Student: The target is a DUF4440 domain-containing protein from Aquimarina, possibly just one domain of it.

Target sequence: MNAVDTIKELDHNWVQNYFNTDQKAFASYLHDDFTYTSNDYVFQKKEYLKHVALGKISVSAFDEEDIEITDFGYTALCKARVKNNTSKSDSQHKEFTLVWHFSGDEWKAIALYDNE

Starting nanobody, numbered sequentially along the chain: EVQLQASGGGFVQPGGSLRLSCAASGATFSNYVMGWFRQAPGKEREFVSAILTVGEVLHYYADSVKGRFTISRDNSKNTVYLQMNSLRAEDTATYYCAWLPLNPGEPAELYWGQGTQVTVSS

The two are predicted to dock like this:
């Protein structure tokens, strides 16, 4: 099975759990050492999940915009660029970087970088 | 500025050994993934070995090199090594190292080194 296709499916299913408000399933995709980084904040797994549950951090799917997946053996680097579609205010694009790691027989997300 | 220096390639007879090094400078990598890849002429680049340092330290090997190659690290020198034993002609390739820093609070960015040539021939 192609690693790129696997990661696209994982991302899709992970984000669907967020939209379906299935907090337990959403959390099950994260490595125990998962970290979230934004311009202002660095959260470990527990605090990230708390902020997501409170609606303070939103989750976006990769398959809606430009996505670049780099297969790095047992690690995959997923970069997604989301551009503002309005022609009048389209001066910046938002980038997400999500790192997946294969440990044993399953993939887990180990880092999310939210550059807004 | 991050720079990666891969070294240790050369000519060796079948059954011989080489040790590749990949030194990272210009940044501190406390959590990272480091991988070795190789590319023979006319072929796609393929995975060889990787070391992950997030939480515990894990080592990975492609099936074709398992038992013959050993990846290791020297944290004090920010350097990763690939010990290649029992070399075969099919190991002939340009070997590339790549580093992915996973430091909390810093953006993840994949860095590639320049290749080092390994030639296994009689």

Tutor: All structures and binding effects here are computed estimates, with no experimental test behind them.

Student: What does L102P + L110I do in the first step?

Tutor: Computed binding goes down sharply. In the starting design, our parent, CDR3 residue Leu102 rests on the target's Val99 and Ile110, and Leu110 on its Phe72. The variant cannot be placed reliably. Proline restricts the backbone and isoleucine branches close to it, so either might disturb the loop.

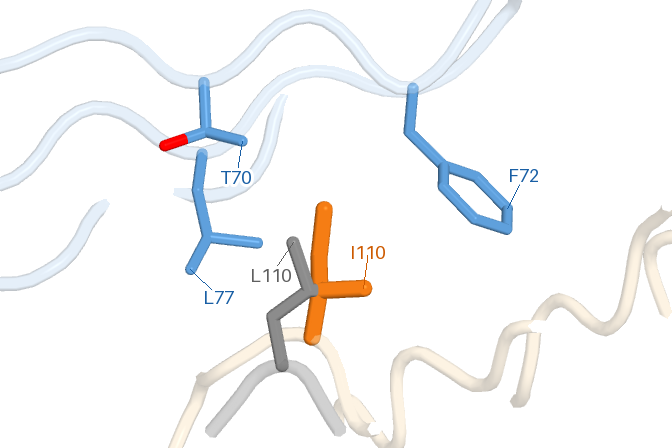
L110I near target Thr70, Phe72 and Leu77, with the old side chain in gray, the new in orange and target residues in blue. Each close-up shows one of several predicted models, with close polar atoms joined by dashes; only those that persist from model to model count as bonds in the text.

Student: What about L52F + G55F + N103S?

Tutor: That is a better predicted binder, and it becomes the parent. In CDR2, Leu52 touches the target's His101, while Phe52 also reaches its Ile110. Gly55 only grazes target Asp33, whereas Phe55 lies against His31, Asp33 and Ile110. Position 103 in CDR3 skims target Tyr113 either way, and framework Tyr60 stops packing against target His101. The added aromatic surface is the likely benefit, though no edit is isolated.

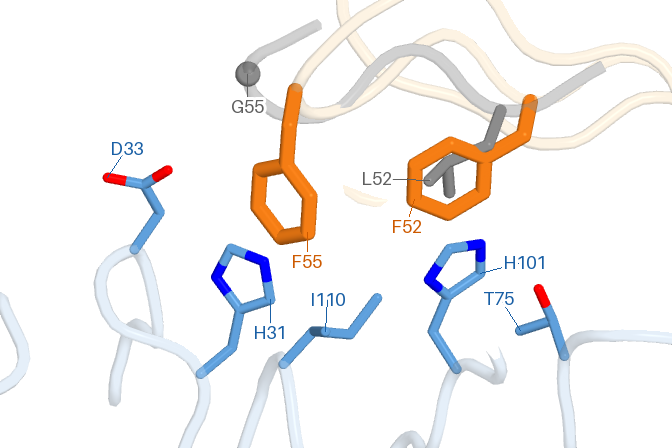
L52F and G55F with target His31, Asp33, Thr75, His101 and Ile110.

Student: How does F55Y + G105L compare?

Tutor: Computed binding is essentially unchanged, so the parent stays. Tyr55 adds hydrogen bonds to the target's His31 and His101 but leaves its Ile110. In CDR3, Leu105 loses the backbone hydrogen bond that glycine makes to target Thr37, and Pro104 comes away from target Thr35. Gains and losses may cancel.

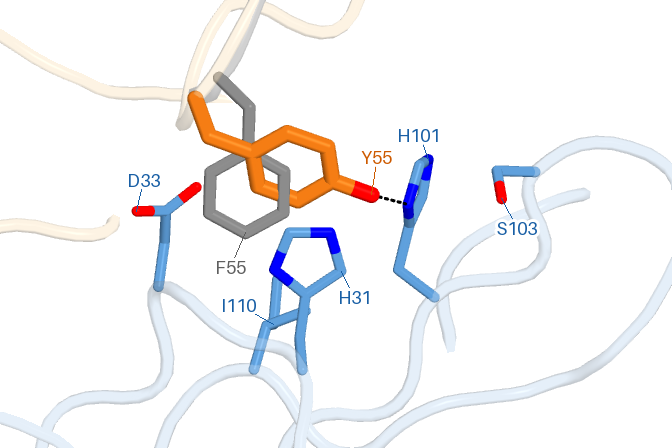
F55Y with target His31, Asp33, His101, Ser103 and Ile110.

Student: And P104L + E106D?

Tutor: The pair is predicted to diminish binding greatly. The parent's Pro104 sits on target Thr35, and its Glu106 just brushes target Tyr113. No dependable pose emerges for the variant. Losing proline's rigidity may unsettle CDR3, but the shorter acid could also matter.

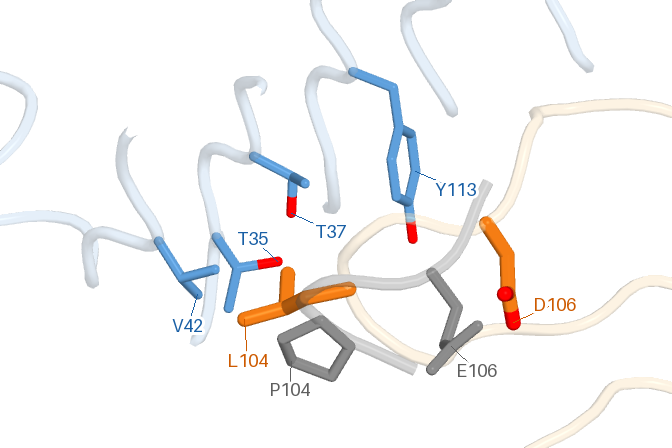
P104L and E106D laid onto the parent's pose, near target Thr35, Thr37, Val42 and Tyr113.

Student: What comes of F55Y + L102W?

Tutor: A much poorer predicted binder. Tyr55 keeps phenylalanine's partners, while Trp102 extends from the target's Val99 to its Ile110 and Ala111. The binder's Leu110 gains target Thr70, but Gly105 loses its bond to target Thr37. Perhaps the bulky indole displaces the loop: touching more of the target need not mean fitting it better.

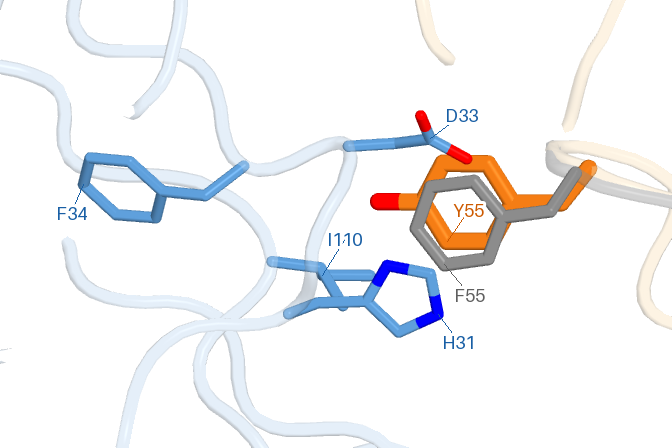
F55Y with target His31, Asp33, Phe34 and Ile110.

Student: Where does F52S + G105L leave us?

Tutor: Computed binding goes down. Little Ser52 gives up the ring's contacts with target His101 and Ile110, and Leu105 again lacks the bond to target Thr37. The binder's Tyr60 also loses its hydrogen bonds to target His101 and the Phe102 backbone. Extra packing by the binder's Leu100 and Leu110 does not compensate. Since G105L appeared in a neutral step, I suspect the missing ring.

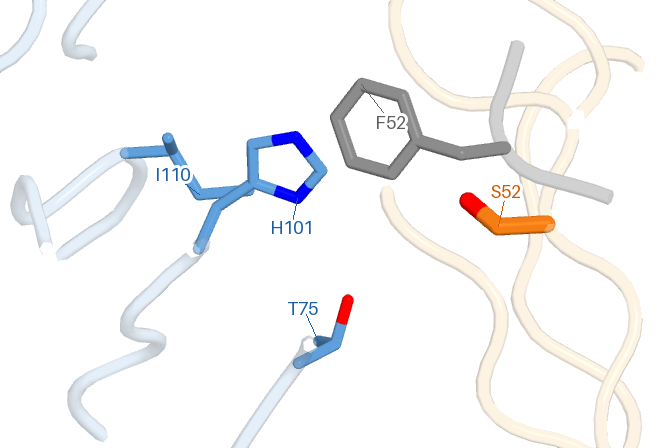
F52S with target Thr75, His101 and Ile110.

Student: What happens with E106Q + A108P?

Tutor: These CDR3 edits are predicted to boost binding, and both carry forward. Ala108 touches the target's Tyr113, while Pro108 nestles against Leu77, Thr97 and Tyr113. Gln106 sheds a negative charge and only skirts target Thr37 and Tyr113. The binder's Tyr60 regains packing on target His101, and its Leu100 picks up target Phe72. Proline plausibly fills a largely nonpolar patch while stiffening the loop, though glutamine may contribute.

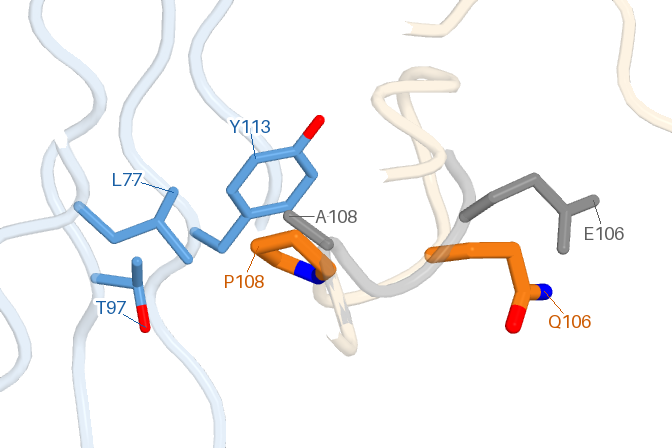
A108P and E106Q with target Leu77, Thr97 and Tyr113.

Student: How about F52K + A98F?

Tutor: Computed binding goes down steeply, and the variant has no trustworthy pose. The parent's Phe52 covers target His101 and Ile110, and Ala98, at the base of CDR3, meets target Phe72. Lysine may bring charge to a site that prefers a ring, and phenylalanine may overfill alanine's space.

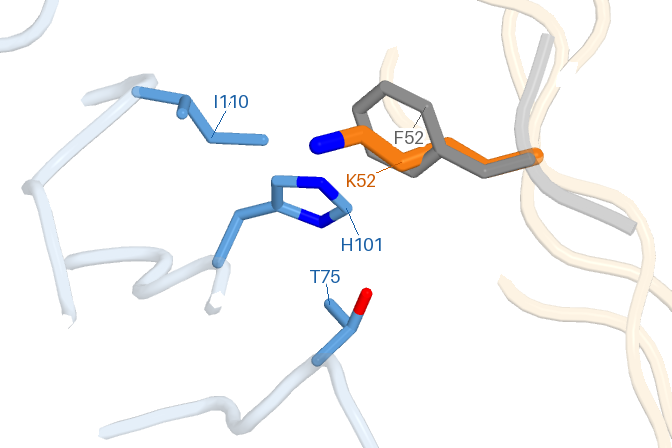
F52K laid onto the parent's pose, near target Thr75, His101 and Ile110.

Student: And F52K + P104L + L110K?

Tutor: This is a far poorer predicted binder, again without a reliable placement. Lysines replace both Phe52 and Leu110, the latter a partner of target Phe72. Pro104 only lightly touches the target in this parent, around Thr35, Thr37, Val42 and Tyr113, but may shape the loop. Burying charges is probably costly, although the edits cannot be separated.

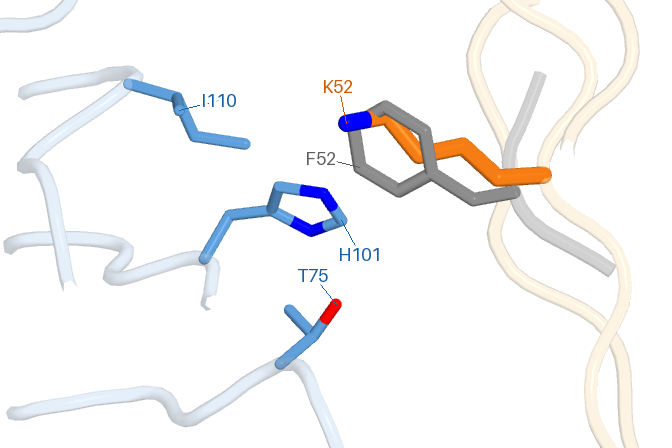
F52K laid onto the parent's pose, beside target Thr75, His101 and Ile110.

Student: What does L58T + P101D give?

Tutor: Computed binding goes up, making this the new parent. In CDR2, Leu58 grazes the target's His101, and Thr58 has no lasting contact. Binder position 101, in CDR3, has none as either proline or aspartate. The binder's Ser103 even loses a backbone hydrogen bond to target Tyr113. The contacts do not explain the gain.

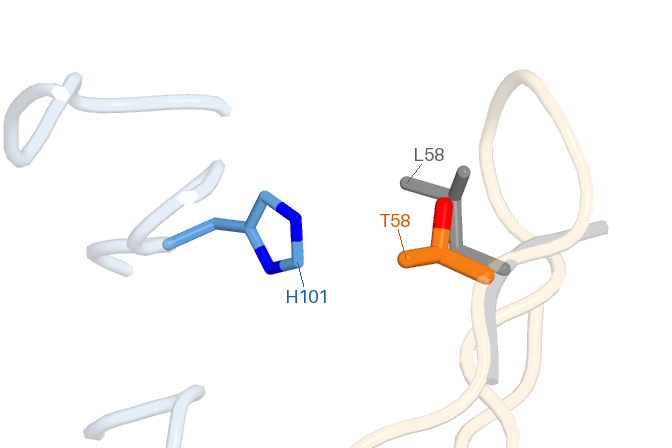
L58T near target His101.

Student: What is the effect of G105H + P107K?

Tutor: It is predicted to diminish binding. His105 trades glycine's bond to target Thr37 for packing on Val42. Pro107 rests on target Asn115, whereas Lys107 touches Tyr113 and forms a salt bridge with Glu95, but also approaches the like charge of target Lys79. The binder's Leu102 loses its backbone hydrogen bond to target Tyr113, and Pro108 shifts from target Leu77 to Val99. Repulsion and a shifted loop may outweigh the salt bridge.

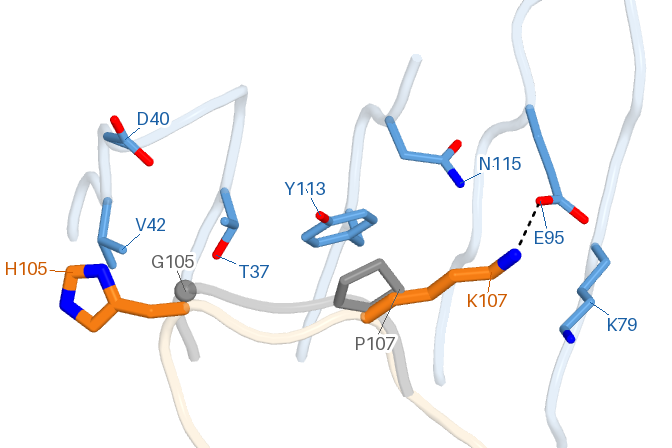
P107K and G105H with target Thr37, Val42, Lys79, Glu95, Tyr113 and Asn115.

Student: How does F55Y + P107I fare?

Tutor: It makes a poorer predicted binder. Tyr55 keeps its packing and adds hydrogen bonds to target His31 and His101. Ile107 still meets target Asn115, but neighboring Pro108 slips off target Leu77. That slip accompanies both replacements of Pro107, suggesting that this proline positions its neighbor.

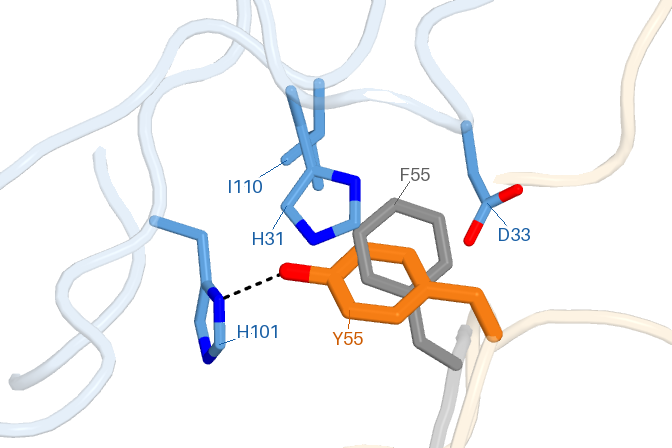
F55Y with target His31, Asp33, His101 and Ile110.

Student: What about V33L + F55P + P108A?

Tutor: Computed binding goes down a long way. In CDR1, Leu33 keeps valine's contacts with target Phe72 and Thr75. Pro55 holds target His31 and Asp33 but misses Ile110, and Ala108 retains target Tyr113 without Leu77 or Thr97. Thinner packing at these separate sites is a plausible cause.

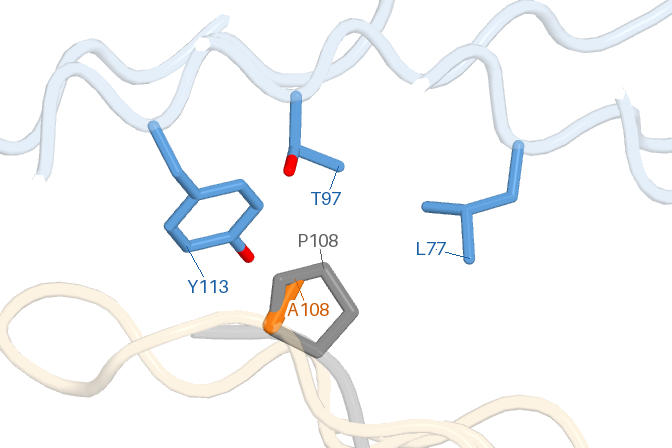
P108A with target Leu77, Thr97 and Tyr113.

Student: And L100F + L102R?

Tutor: A large drop in binding is predicted. Leu100 in CDR3 lies on target Phe72 and Leu77, and Phe100 adds Thr70 and Thr75. Arg102 hydrogen-bonds to target Tyr113, as leucine's backbone does, but abandons Val99. Gly105 also loses its bond to target Thr37. Arginine seems ill suited to the nonpolar spot, and the larger Phe100 may push the loop aside.

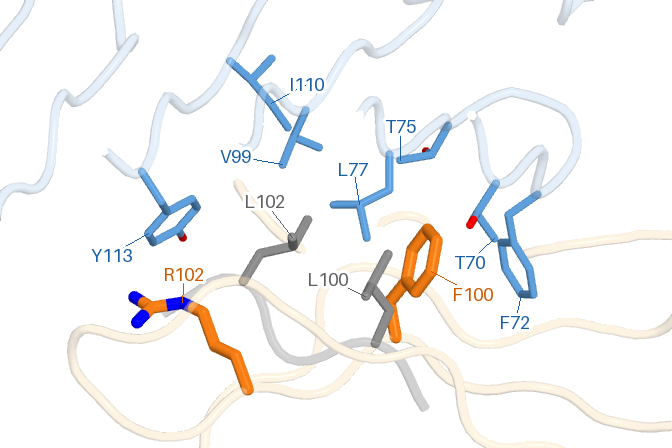
L100F and L102R with target Thr70, Phe72, Thr75, Leu77, Val99, Ile110 and Tyr113.

Student: What does F52W + G105L do?

Tutor: The result is a poorer predicted binder. Trp52 keeps target His101 and Ile110 and adds Thr75, while the binder's Val33 loses Thr75 and its Tyr60 loses the bond to the target's Phe102 backbone. Leu105 merely brushes target Val42 and drops the Thr37 bond, though the backbones of binder Pro104 and Ser103 now bond to target Thr37 and Tyr113, respectively. Tryptophan may crowd its neighbors, but Leu105 could share the blame.

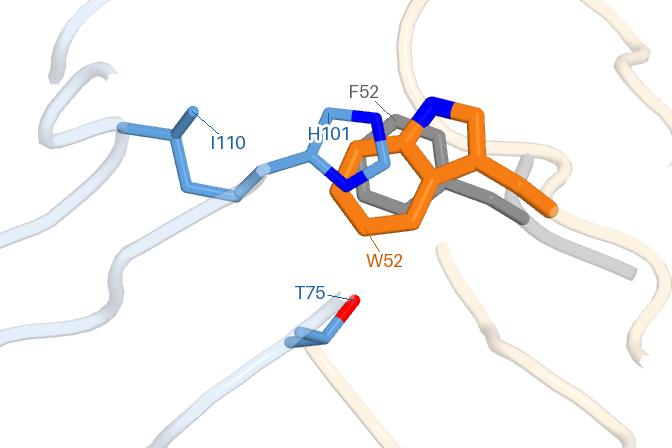
F52W with target Thr75, His101 and Ile110.

Student: What follows from F55I + L102D?

Tutor: Computed binding goes down heavily, with no credible pose. Isoleucine removes the flat ring lying on target His31, Asp33 and Ile110. Aspartate puts a charge where Leu102 meets target Val99, and shedding water there would probably be costly.

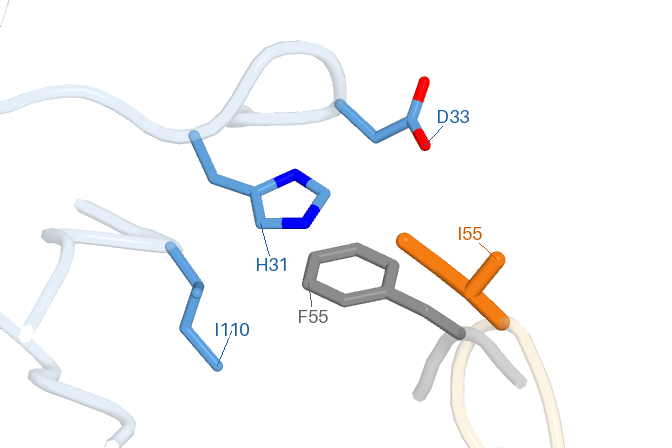
F55I laid onto the parent's pose, near target His31, Asp33 and Ile110.

Student: How about F52L + Q106N?

Tutor: They are predicted to diminish binding substantially. Leu52 keeps target His101 but falls short of Ile110, and the binder's Tyr60 loses its bond to the target's Phe102 backbone. Asn106 gives up only a faint touch on target Thr37. This points toward Phe52 mattering, without isolating it.

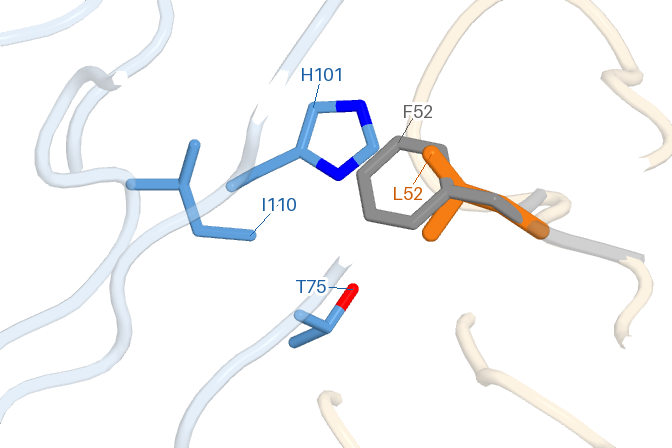
F52L with target Thr75, His101 and Ile110.

Student: And V33L + F52M + S103Y?

Tutor: That is a far poorer predicted binder. Leu33 keeps target Thr75 but loses Phe72, Met52 keeps target His101 but loses Ile110, and Tyr103 finds no stable partner. The binder's Ala98 also leaves target Phe72, and Tyr60 and Leu102 lose their bonds to the target's Phe102 backbone and Tyr113, respectively. New packing by binder Pro107, Pro108 and Leu110 does not make up for it. The interface seems to shift away from a snug fit.

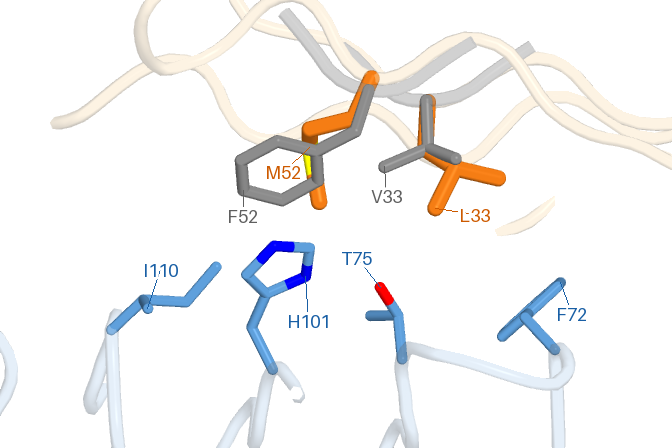
F52M and V33L with target Phe72, Thr75, His101 and Ile110.

Student: Which design is best overall?

Tutor: The parent formed at step ten, carrying L52F + G55F + L58T + P101D + N103S + E106Q + A108P. It is a far better predicted binder than the start, with a confidently modeled interface.

Final sequence: EVQLQASGGGFVQPGGSLRLSCAASGATFSNYVMGWFRQAPGKEREFVSAIFTVFEVTHYYADSVKGRFTISRDNSKNTVYLQMNSLRAEDTATYYCAWLDLSPGQPPELYWGQGTQVTVSS

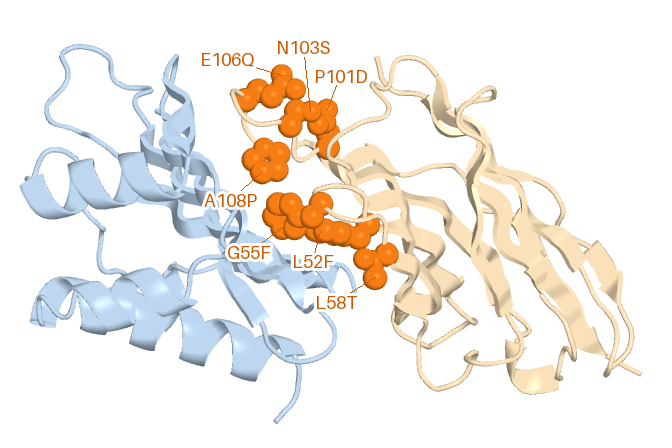
The final complex, with the target pale blue, the binder pale orange and side chains that differ from the start as orange spheres.

Student: So what does this target want from a binder?

Tutor: The predictions favor close, mostly nonpolar packing across its strands and adjoining loops. Target Phe72 is surrounded by the binder's Val33, Phe37, Ala98, Leu100 and Leu110, while framework Phe47 covers target Gly73 and Tyr74. The binder's Tyr60 packs against target Tyr74 and His101, and hydrogen-bonds to His101 and the Phe102 backbone.

In CDR2, they favor phenylalanine at 52, against target His101 and Ile110, and an aromatic ring at 55, over target His31, Asp33 and Ile110. Tyrosine there shows no clear advantage.

In CDR3, they favor Leu102 on target Val99, with its backbone bonded to Tyr113, and prolines at 104, 107 and 108, against target Val42, Asn115 and the Leu77, Thr97 and Tyr113 patch, respectively. Gly105 supplies a backbone bond to target Thr37, although one variant loses it at no net predicted cost.

The predictions argue against charges at binder positions 52, 102 and 110, extra bulk at 33, 98, 100 and 102, and replacing Phe52 or those prolines. Because the edits come in combinations, each preference is an inference, but modeled fit appears to count for more than added contacts.